Reading a minibinder interface on a DUF4314 protein

The target is a DUF4314 domain-containing protein from uncultured Granulicatella sp., or possibly one domain of it: MKFLSREIVEEIRKRYPKGSRVALVFMDDTQAPPVGTLGTILGVDDIGSLMVEWDNGSHLNVIYGEDKVRIVHYNKTIQFQFEEVRTTGLVNMLDYTGVQRIAMILGYSELVEFIKNYRKEYFDLLGK

The starting design is a 63-residue minibinder: GKTRLEELEEDYRGSLATIKRLEAEDYSGRPPSDLTNHQRKLRYYRRDAKETKEEIEAEKAKQ

The two are predicted to dock like this:
């Protein structure tokens, strides 16, 4: 990986604002969280590394250009709403339009909008 | 613009400066995760500097 200029580090900060959710794609380290682990961006340091609080408790940073993450568009609120709909037992969770209907009745607008815009990620969430 | 050799030499100097800054940082009293992250970054940037130096030598050999 090349040395990252200040301009490139600022672009990384714009792409990964504090509070962003990411999923681990690749990290070749014996202490790495399992691939697929979700984490929350705490910030980006002066050399372009992502500072992450991983959901498994790890605080390993993401070294830009070496480690790989992807942004995910669901957060803990959406995950909570998903579990609330699942526990109602009112709908088959594979029936995503039915999930949207139940979510609307329950006032879970974040989940409704998430399913509308990110259907593939909904099925990733379901497979957890 | 910059030639490929000029870009490589800039990258190398930047990597060395980053390594020097990281080596000067004091982690006594810091959480174990801070030390782990520091060691990971040093290992990565040392490898990157070595690889960039090798590219510089290869580019000079073409001239």
């Amino acid at each position: 990986m090349k040395f990252l200029s200040r301009e490139i580090v600022e672009e990384i900060r714009k792409r990964y604002p504090k509070g962003s959710r990411v999923a681990l794609v690749f990290m070749d380290d014996t202490q790495a969280p399992p691939v697929g682990t979700l984490g929350t961006i705490l910030g980006v340091d002066d050399i372009g590394s992502l500072m992450v609080e991983w959901d498994n408790g790890s605080h390993l940073n993401v070294i830009y250009g070496e480690d790989k993450v992807r942004i995910v568009h669901y957060n803990k609120t959406i995950q909570f709403q998903f579990e609330e709909v699942r526990t109602t037992g009112l709908v088959n969770m594979l029936d995503y339009t039915g999930v949207q209907r139940i979510a609307m009745i329950l006032g879970y607008s974040e989940l409704v909008e998430f399913i509308k815009n990110y259907r593939k990620e909904y099925f990733d969430l379901l497979g957890k | 613009g910059k030639t490929r050799l000029e870009e490589l030499e800039e990258d190398y100097r930047g990597s060395l400066a980053t390594i020097k800054r990281l080596e000067a940082e004091d982690y006594s009293g810091r959480p174990p995760s801070d030390l782990t992250n520091h060691q990971r970054k040093l290992r990565y940037y040392r490898r990157d500097a070595k690889e960039t130096k090798e590219e510089i030598e290869a580019e000079k050999a073409k001239q």

The target site is mostly loops, mixing nonpolar residues (Met1, Phe3, Met27, Ile47, Leu60, Ile63) with acidic ones (Asp29, Asp45, Asp46, Glu66, Asp67). The binder meets it mainly with its second helix, which holds positions 36 to 48, while positions 7 to 21 lie in the first. All structures and binding outcomes here are computed predictions, with no measured affinities behind them. Each mutant is built from and compared with the current lead, initially the starting design. Residues are the binder's unless assigned to the target.

What follows from changing Ser15 to Phe, Tyr44 to Phe and Tyr45 to Phe? Ser15 grazes target Phe3, Tyr44 contacts target Met1, Ile63 and Glu66, and Tyr45 rests on target Ile47. The modelled interface improves, making this the current lead. Phe15 and Phe45 both pack against target Phe3, while Phe44 loses target Met1. Burying more nonpolar surface probably helps, though no change is tested alone.

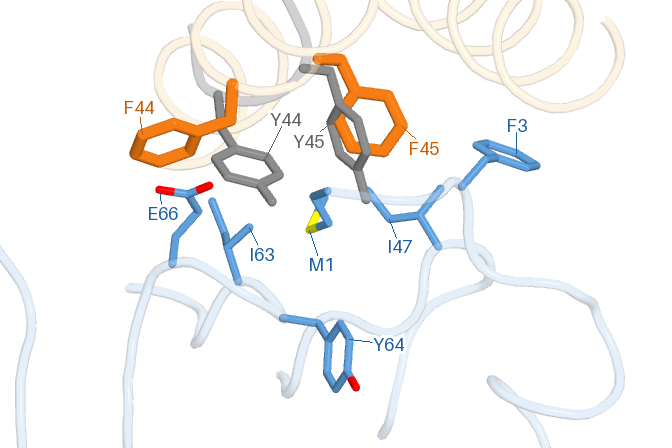
Tyr44 to Phe and Tyr45 to Phe near target Met1, Phe3, Ile47 and Ile63, with old side chains gray, new ones orange and target residues blue. Throughout, dashed lines are the polar contacts of just the one model drawn; a bond that most other predictions lack is treated as absent in the text.

How about Phe15 to Met, Phe44 to Asp and Phe45 to Tyr, at the rings covering target Lys2, Phe3, Ile47, Ile63 and Glu66? Predicted affinity is far lower, and no reliable bound arrangement emerges. One suspect is Asp44, which would put negative charge beside target Glu66.

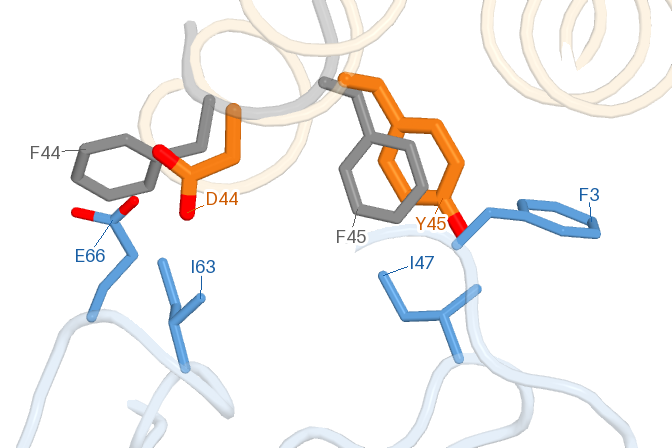
Phe44 to Asp and Phe45 to Tyr, with target Phe3, Ile47, Ile63 and Glu66.

What do Glu7 to Ser, Asp11 to Gln and Asn37 to Gln do? Glu7 has no stable partner, Asp11 touches target Phe3, and Asn37 hydrogen-bonds to the backbone of target His59 and Asn61. The modelled interface deteriorates sharply, leaving the binder's placement uncertain. Glutamine keeps the amide but may be too long for those bonds.

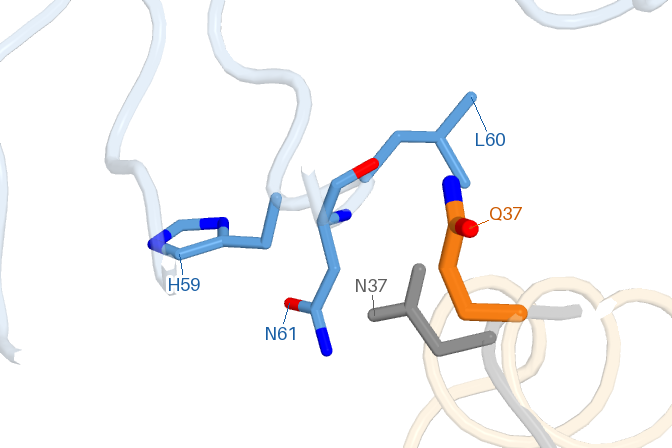
Asn37 to Gln, overlaid on the earlier pose, with target His59, Leu60 and Asn61.

Where do Lys41 to Pro, Phe45 to Ser and Arg47 to Gln lead? Lys41 and Arg47 form salt bridges with target Asp45 and Glu66, and Phe45 covers target Phe3 and Ile47. The mutant is predicted to impair binding severely and cannot be placed with confidence. Charges and a ring vanish together, and proline may distort the helix.

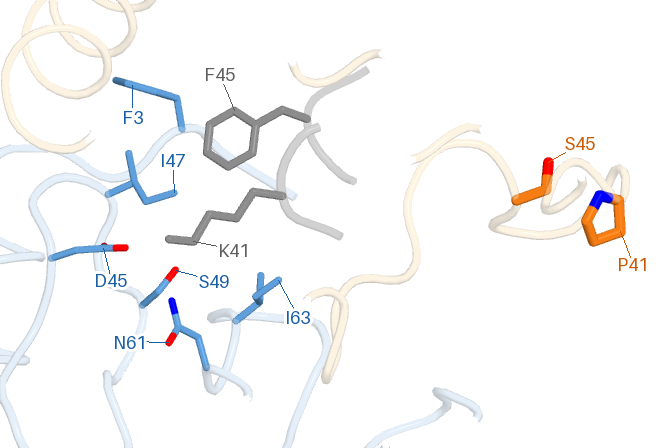
Lys41 to Pro and Phe45 to Ser, overlaid on the earlier pose, with target Phe3, Asp45 and Ile47.

What comes of Arg21 to His, Asn37 to Tyr and Phe44 to Tyr? Arg21 pairs with target Asp46, Asn37 bonds to the target backbone, and Phe44 lies on target Ile63 and Glu66. Predicted affinity is lower. Tyr37 bonds to target Ser49 and Tyr44 reaches target Met1, but these gains apparently cannot offset the lost salt bridge and the bonds Asn37 made.

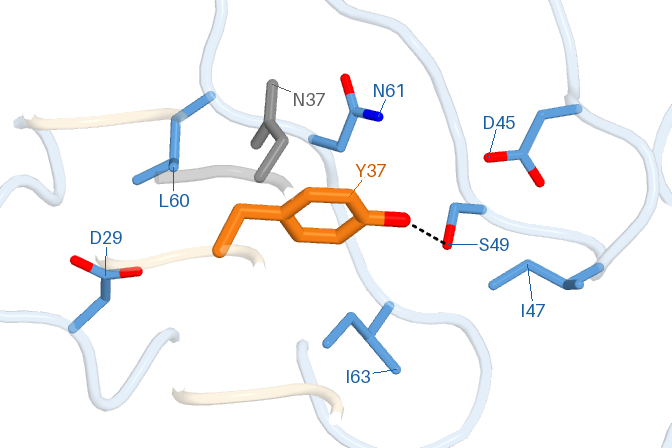
Asn37 to Tyr, with target Ser49, Leu60, Asn61 and Ile63.

How do Thr18 to Val and Thr36 to Ile fare? Thr18 brushes target Phe3 and Ile47, while Thr36 hydrogen-bonds to target Gln31 and touches target Leu60. The pair is predicted to improve binding and becomes the current lead. Val18 now packs against target Phe3 and Ile47, and Ile36 keeps target Leu60 without the hydrogen bond. Both swap a hydroxyl for hydrocarbon, which likely suits these greasy neighbours.

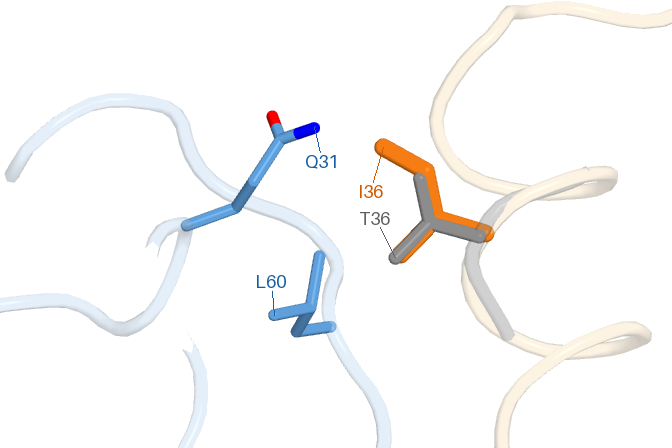
Thr36 to Ile, with target Gln31 and Leu60.

What about Arg13 to Lys, Phe15 to Ser and Phe44 to Tyr? Arg13 has no lasting contact, Phe15 meets target Phe3, and Phe44 meets target Ile63 and Glu66. The modelled interface deteriorates. Lys13 stays unengaged and Tyr44 adds a backbone bond to target Met1, but Ser15 hardly reaches target Phe3, the likeliest cost.

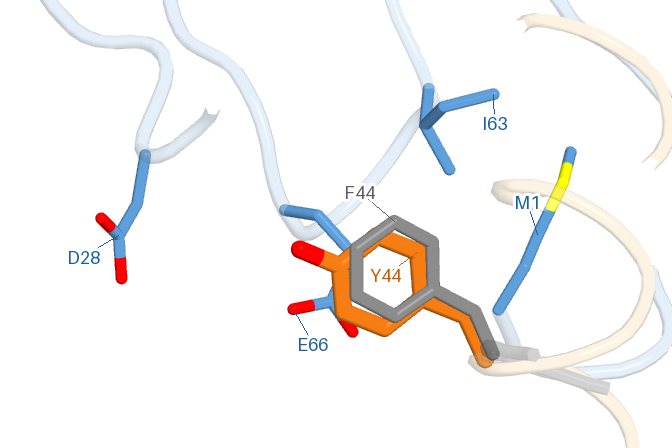
Phe44 to Tyr, with target Met1, Ile63 and Glu66.

What results from Tyr27 to Val, Gln39 to Arg and Asp48 to Met? Neither Tyr27, in a loop, nor Gln39 holds the target, and Asp48 touches target Met1 near Glu66. Predicted affinity is higher, so this becomes the current lead. Val27 remains uninvolved, Arg39 forms a salt bridge with target Asp29, and Met48 packs on target Met1. Adding positive charge and removing repulsion from target Glu66 plausibly both suit this acidic surface.

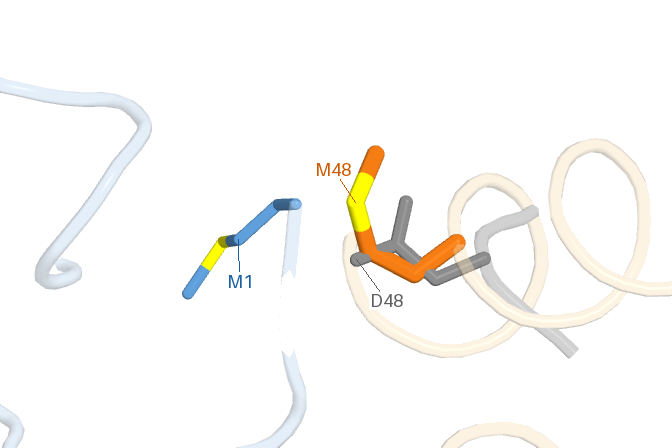
Asp48 to Met, with target Met1.

How does the design respond to Glu7 to Gln, Arg39 to Glu and Phe45 to Leu? Glu7 now pairs with target Lys2, Arg39 pairs with target Asp29, and Phe45 touches target Ile47. These changes are predicted to impair binding. Leu45 keeps its contact, so the broken salt bridges at positions 7 and 39 seem the likelier cause.

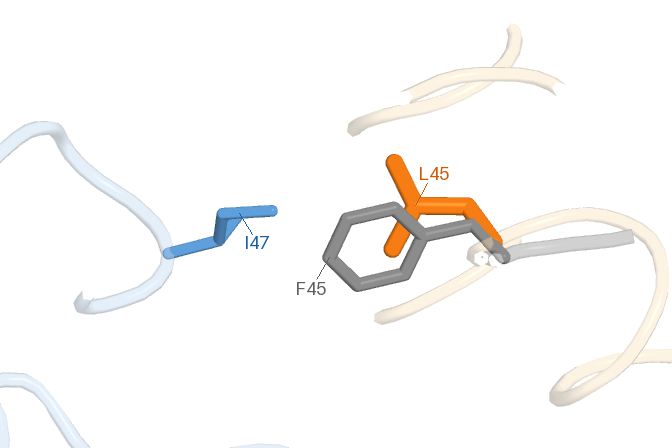
Phe45 to Leu, with target Ile47.

What happens with Glu7 to Ala, Val18 to Ile and Phe44 to Leu? The old residues engage target Lys2, target Phe3 and Ile47, and target Met1, Ile63 and Glu66, respectively. Predicted affinity is much lower. Ala7 has no partner, Ile18 only skims target Leu4, and Leu44 loses target Met1. Asp11 also releases target Lys2 and Phe3, suggesting that the first helix slips.

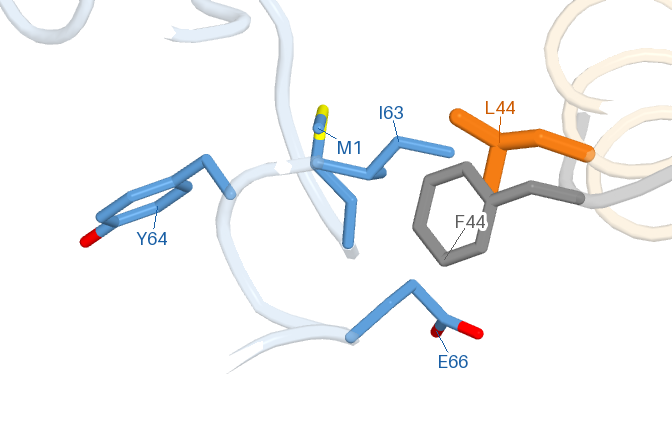
Phe44 to Leu, with target Met1, Ile63 and Glu66.

What is the effect of Arg21 to Leu and Arg40 to Lys? Arg21 pairs with target Asp46, while Arg40 bridges target Asp29 and Asp67, bonds to the backbone of target Asn61 and packs on target Met27, Leu60 and Ile63. The modelled interface deteriorates badly. Leu21 loses its partner, and Lys40 keeps target Asp67 but drops Asp29 and Met27. Lysine's compact tip probably cannot span what arginine's broad one does.

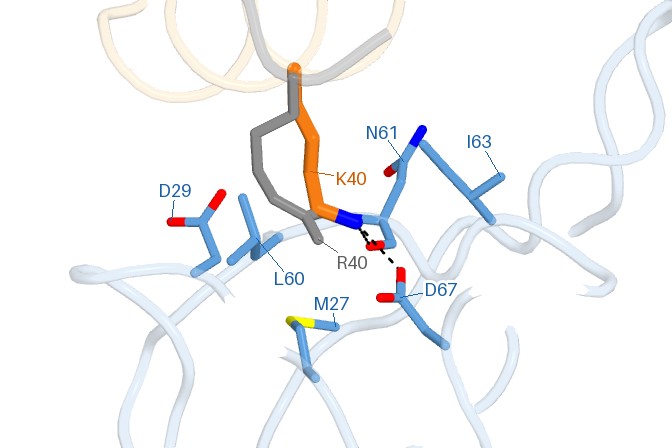
Arg40 to Lys, with target Met27, Asp29, Asn61 and Asp67.

How do Phe15 to Leu and Arg39 to Glu compare, given that the old residues hold target Phe3 and Asp29? Predicted affinity is far lower. Glu39 loses the salt bridge, Leu15 moves to target Leu4, and Asp11 and Val18 also leave target Phe3. The ring at position 15 may keep this cluster aligned.

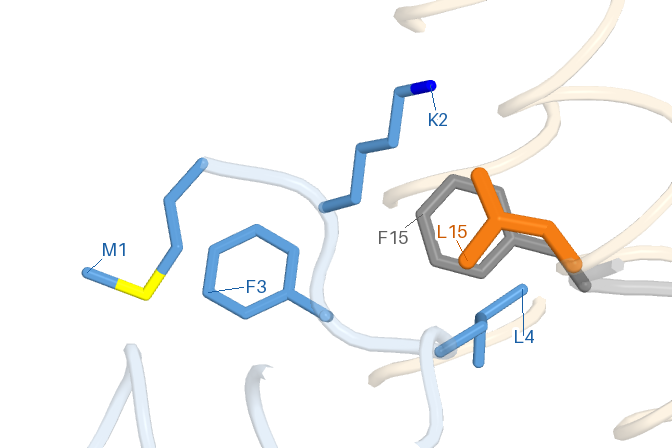
Phe15 to Leu, with target Lys2, Phe3 and Leu4.

What of Asn37 to Ser, Arg40 to Met and Phe44 to Gly? The old residues bond to target Asn61, bridge target Asp29 and Asp67, and cover target Ile63, respectively. The mutant is predicted to impair binding greatly, with no dependable bound model. So much is removed that no single change can be blamed.

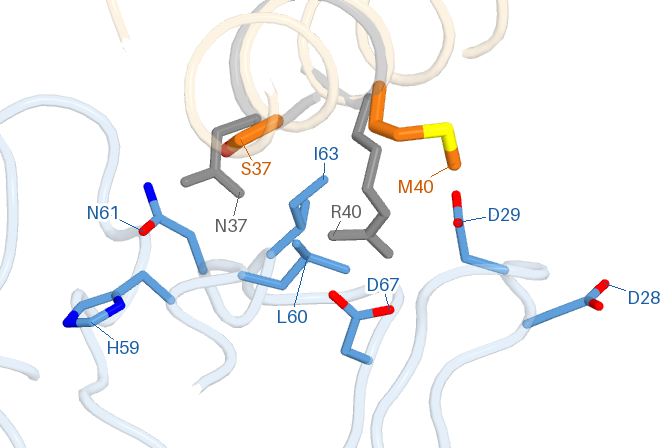
Arg40 to Met and Asn37 to Ser, overlaid on the earlier pose, with target Asp29, His59, Asn61 and Asp67.

What do Asn37 to Phe, Lys41 to Thr and Phe45 to Trp bring? Asn37 bonds to target His59 and Asn61, Lys41 pairs with target Asp45, and Phe45 touches target Ile47. The modelled interface deteriorates steeply. Phe37 packs on target Ser49 and Asn61 without hydrogen bonds, and Thr41 retains only target Ile63. Trp45 reaches target Phe3 and Leu4, perhaps displacing Asp11 and Phe15, which lose target Phe3.

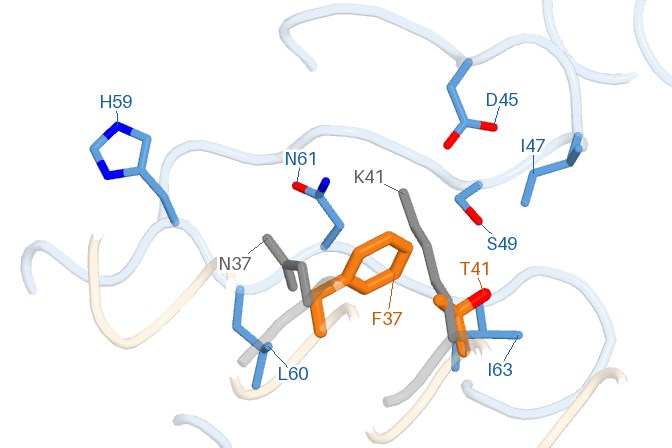
Asn37 to Phe and Lys41 to Thr, with target Asp45, Ser49, Asn61 and Ile63.

What if the changes are Asp11 to Lys, Arg21 to Gln and Lys41 to Leu? Asp11 holds target Lys2 and Phe3, and the others pair with target Asp46 and Asp45. Predicted affinity is much lower. Lys11 disengages, Gln21 merely brushes target Met1, and Leu41 still packs on target Ile47 and Ile63. Packing apparently cannot replace the lost polar contacts.

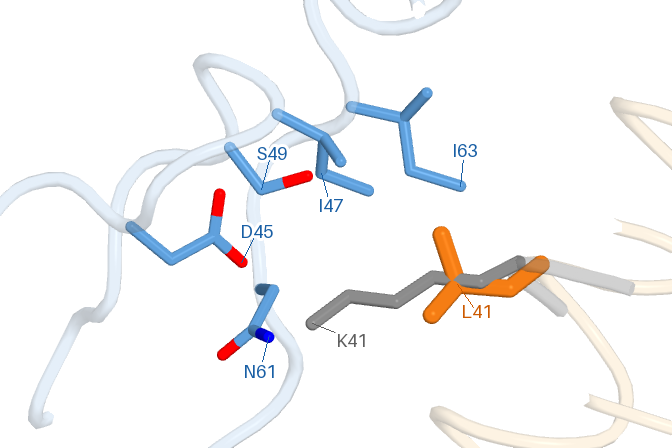
Lys41 to Leu, with target Asp45, Ile47 and Ile63.

How do Asn37 to Tyr, Lys41 to Ser and Arg47 to Val turn out, replacing the partners of target Asn61, Asp45 and Glu66? They are predicted to impair binding heavily, and the binder finds no convincing position. Losing backbone bonds and salt bridges together probably unseats the second helix.

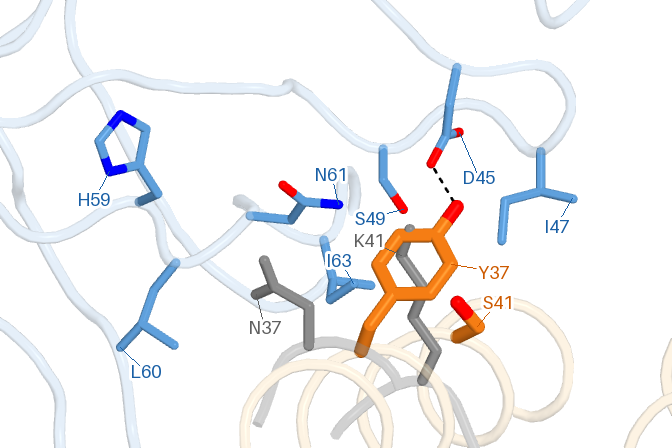
Asn37 to Tyr and Lys41 to Ser, overlaid with target Asp45, His59 and Asn61.

What follows Asp11 to Trp, Arg40 to Lys and Arg47 to Tyr? The old residues engage target Lys2 and Phe3, target Asp29 and Asp67, and target Glu66, respectively. The modelled interface deteriorates drastically, with no trustworthy complex to inspect. Disturbing several separate anchors at once may be the reason.

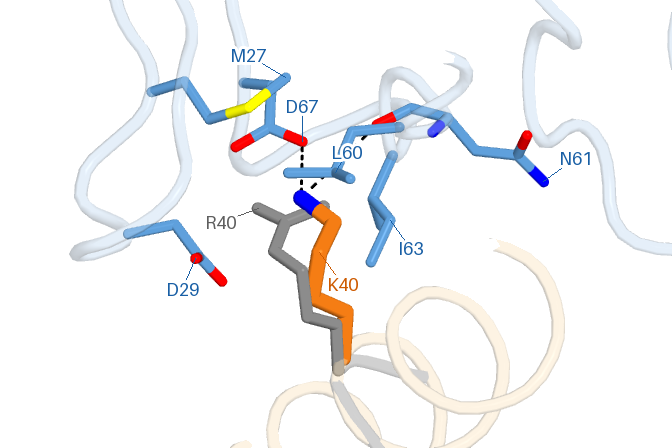
Arg40 to Lys, with target Met27, Asp29 and Asp67.

And Arg21 to Tyr with Arg40 to Lys, where the arginines pair with target Asp46, Asp29 and Asp67? Predicted affinity is far lower. Tyr21 finds no stable partner, Lys40 loses target Met27, Asp29 and Asn61, and Asp11 lets go of the target. Positive charge alone seems insufficient at position 40, although lysine is never tested there by itself.

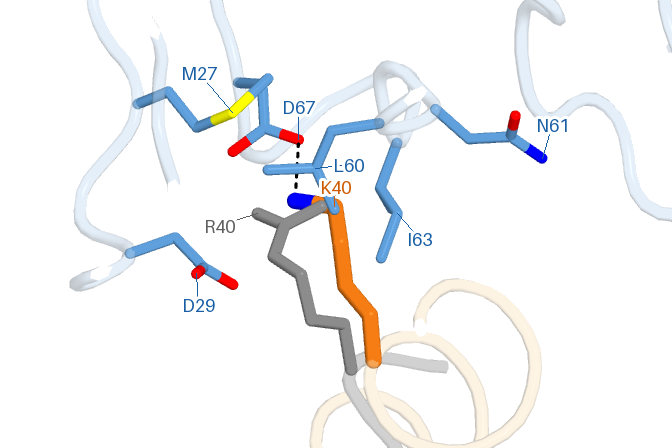
Arg40 to Lys, with target Met27, Asp29, Asn61 and Asp67.

The best design is therefore the current lead, carrying Phe15, Val18, Val27, Ile36, Arg39, Phe44, Phe45 and Met48. Its interface is confidently modelled, and its predicted affinity is far higher than at the start: GKTRLEELEEDYRGFLAVIKRLEAEDVSGRPPSDLINHRRKLRFFRRMAKETKEEIEAEKAKQ

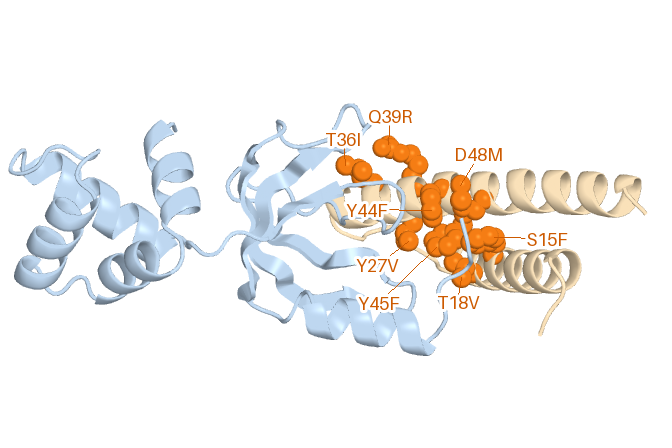
The final complex, with the target pale blue, the binder pale orange and side chains that differ from the start as orange spheres.

For this target, the predictions favor a polar core of Asn37, bonding to the backbone of target His59 and Asn61, and Arg40, spanning target Asp29 and Asp67. Around it they favor positive side chains at 21, 39, 41 and 47, facing target Asp46, Asp29, Asp45 and Glu66, with acidic Glu7 and Asp11 near target Lys2. Nonpolar patches suit Phe15, Val18 and Phe45 at target Phe3 and Ile47, Ile36 at target Leu60, and Phe44 and Met48 around target Ile63 and Met1. Since changes always come in groups, individual credit remains an inference. The predictions disfavor replacing Asn37 or Arg40 even with close relatives, removing the ring at 15, giving up salt bridges, and placing acids opposite the target's acids.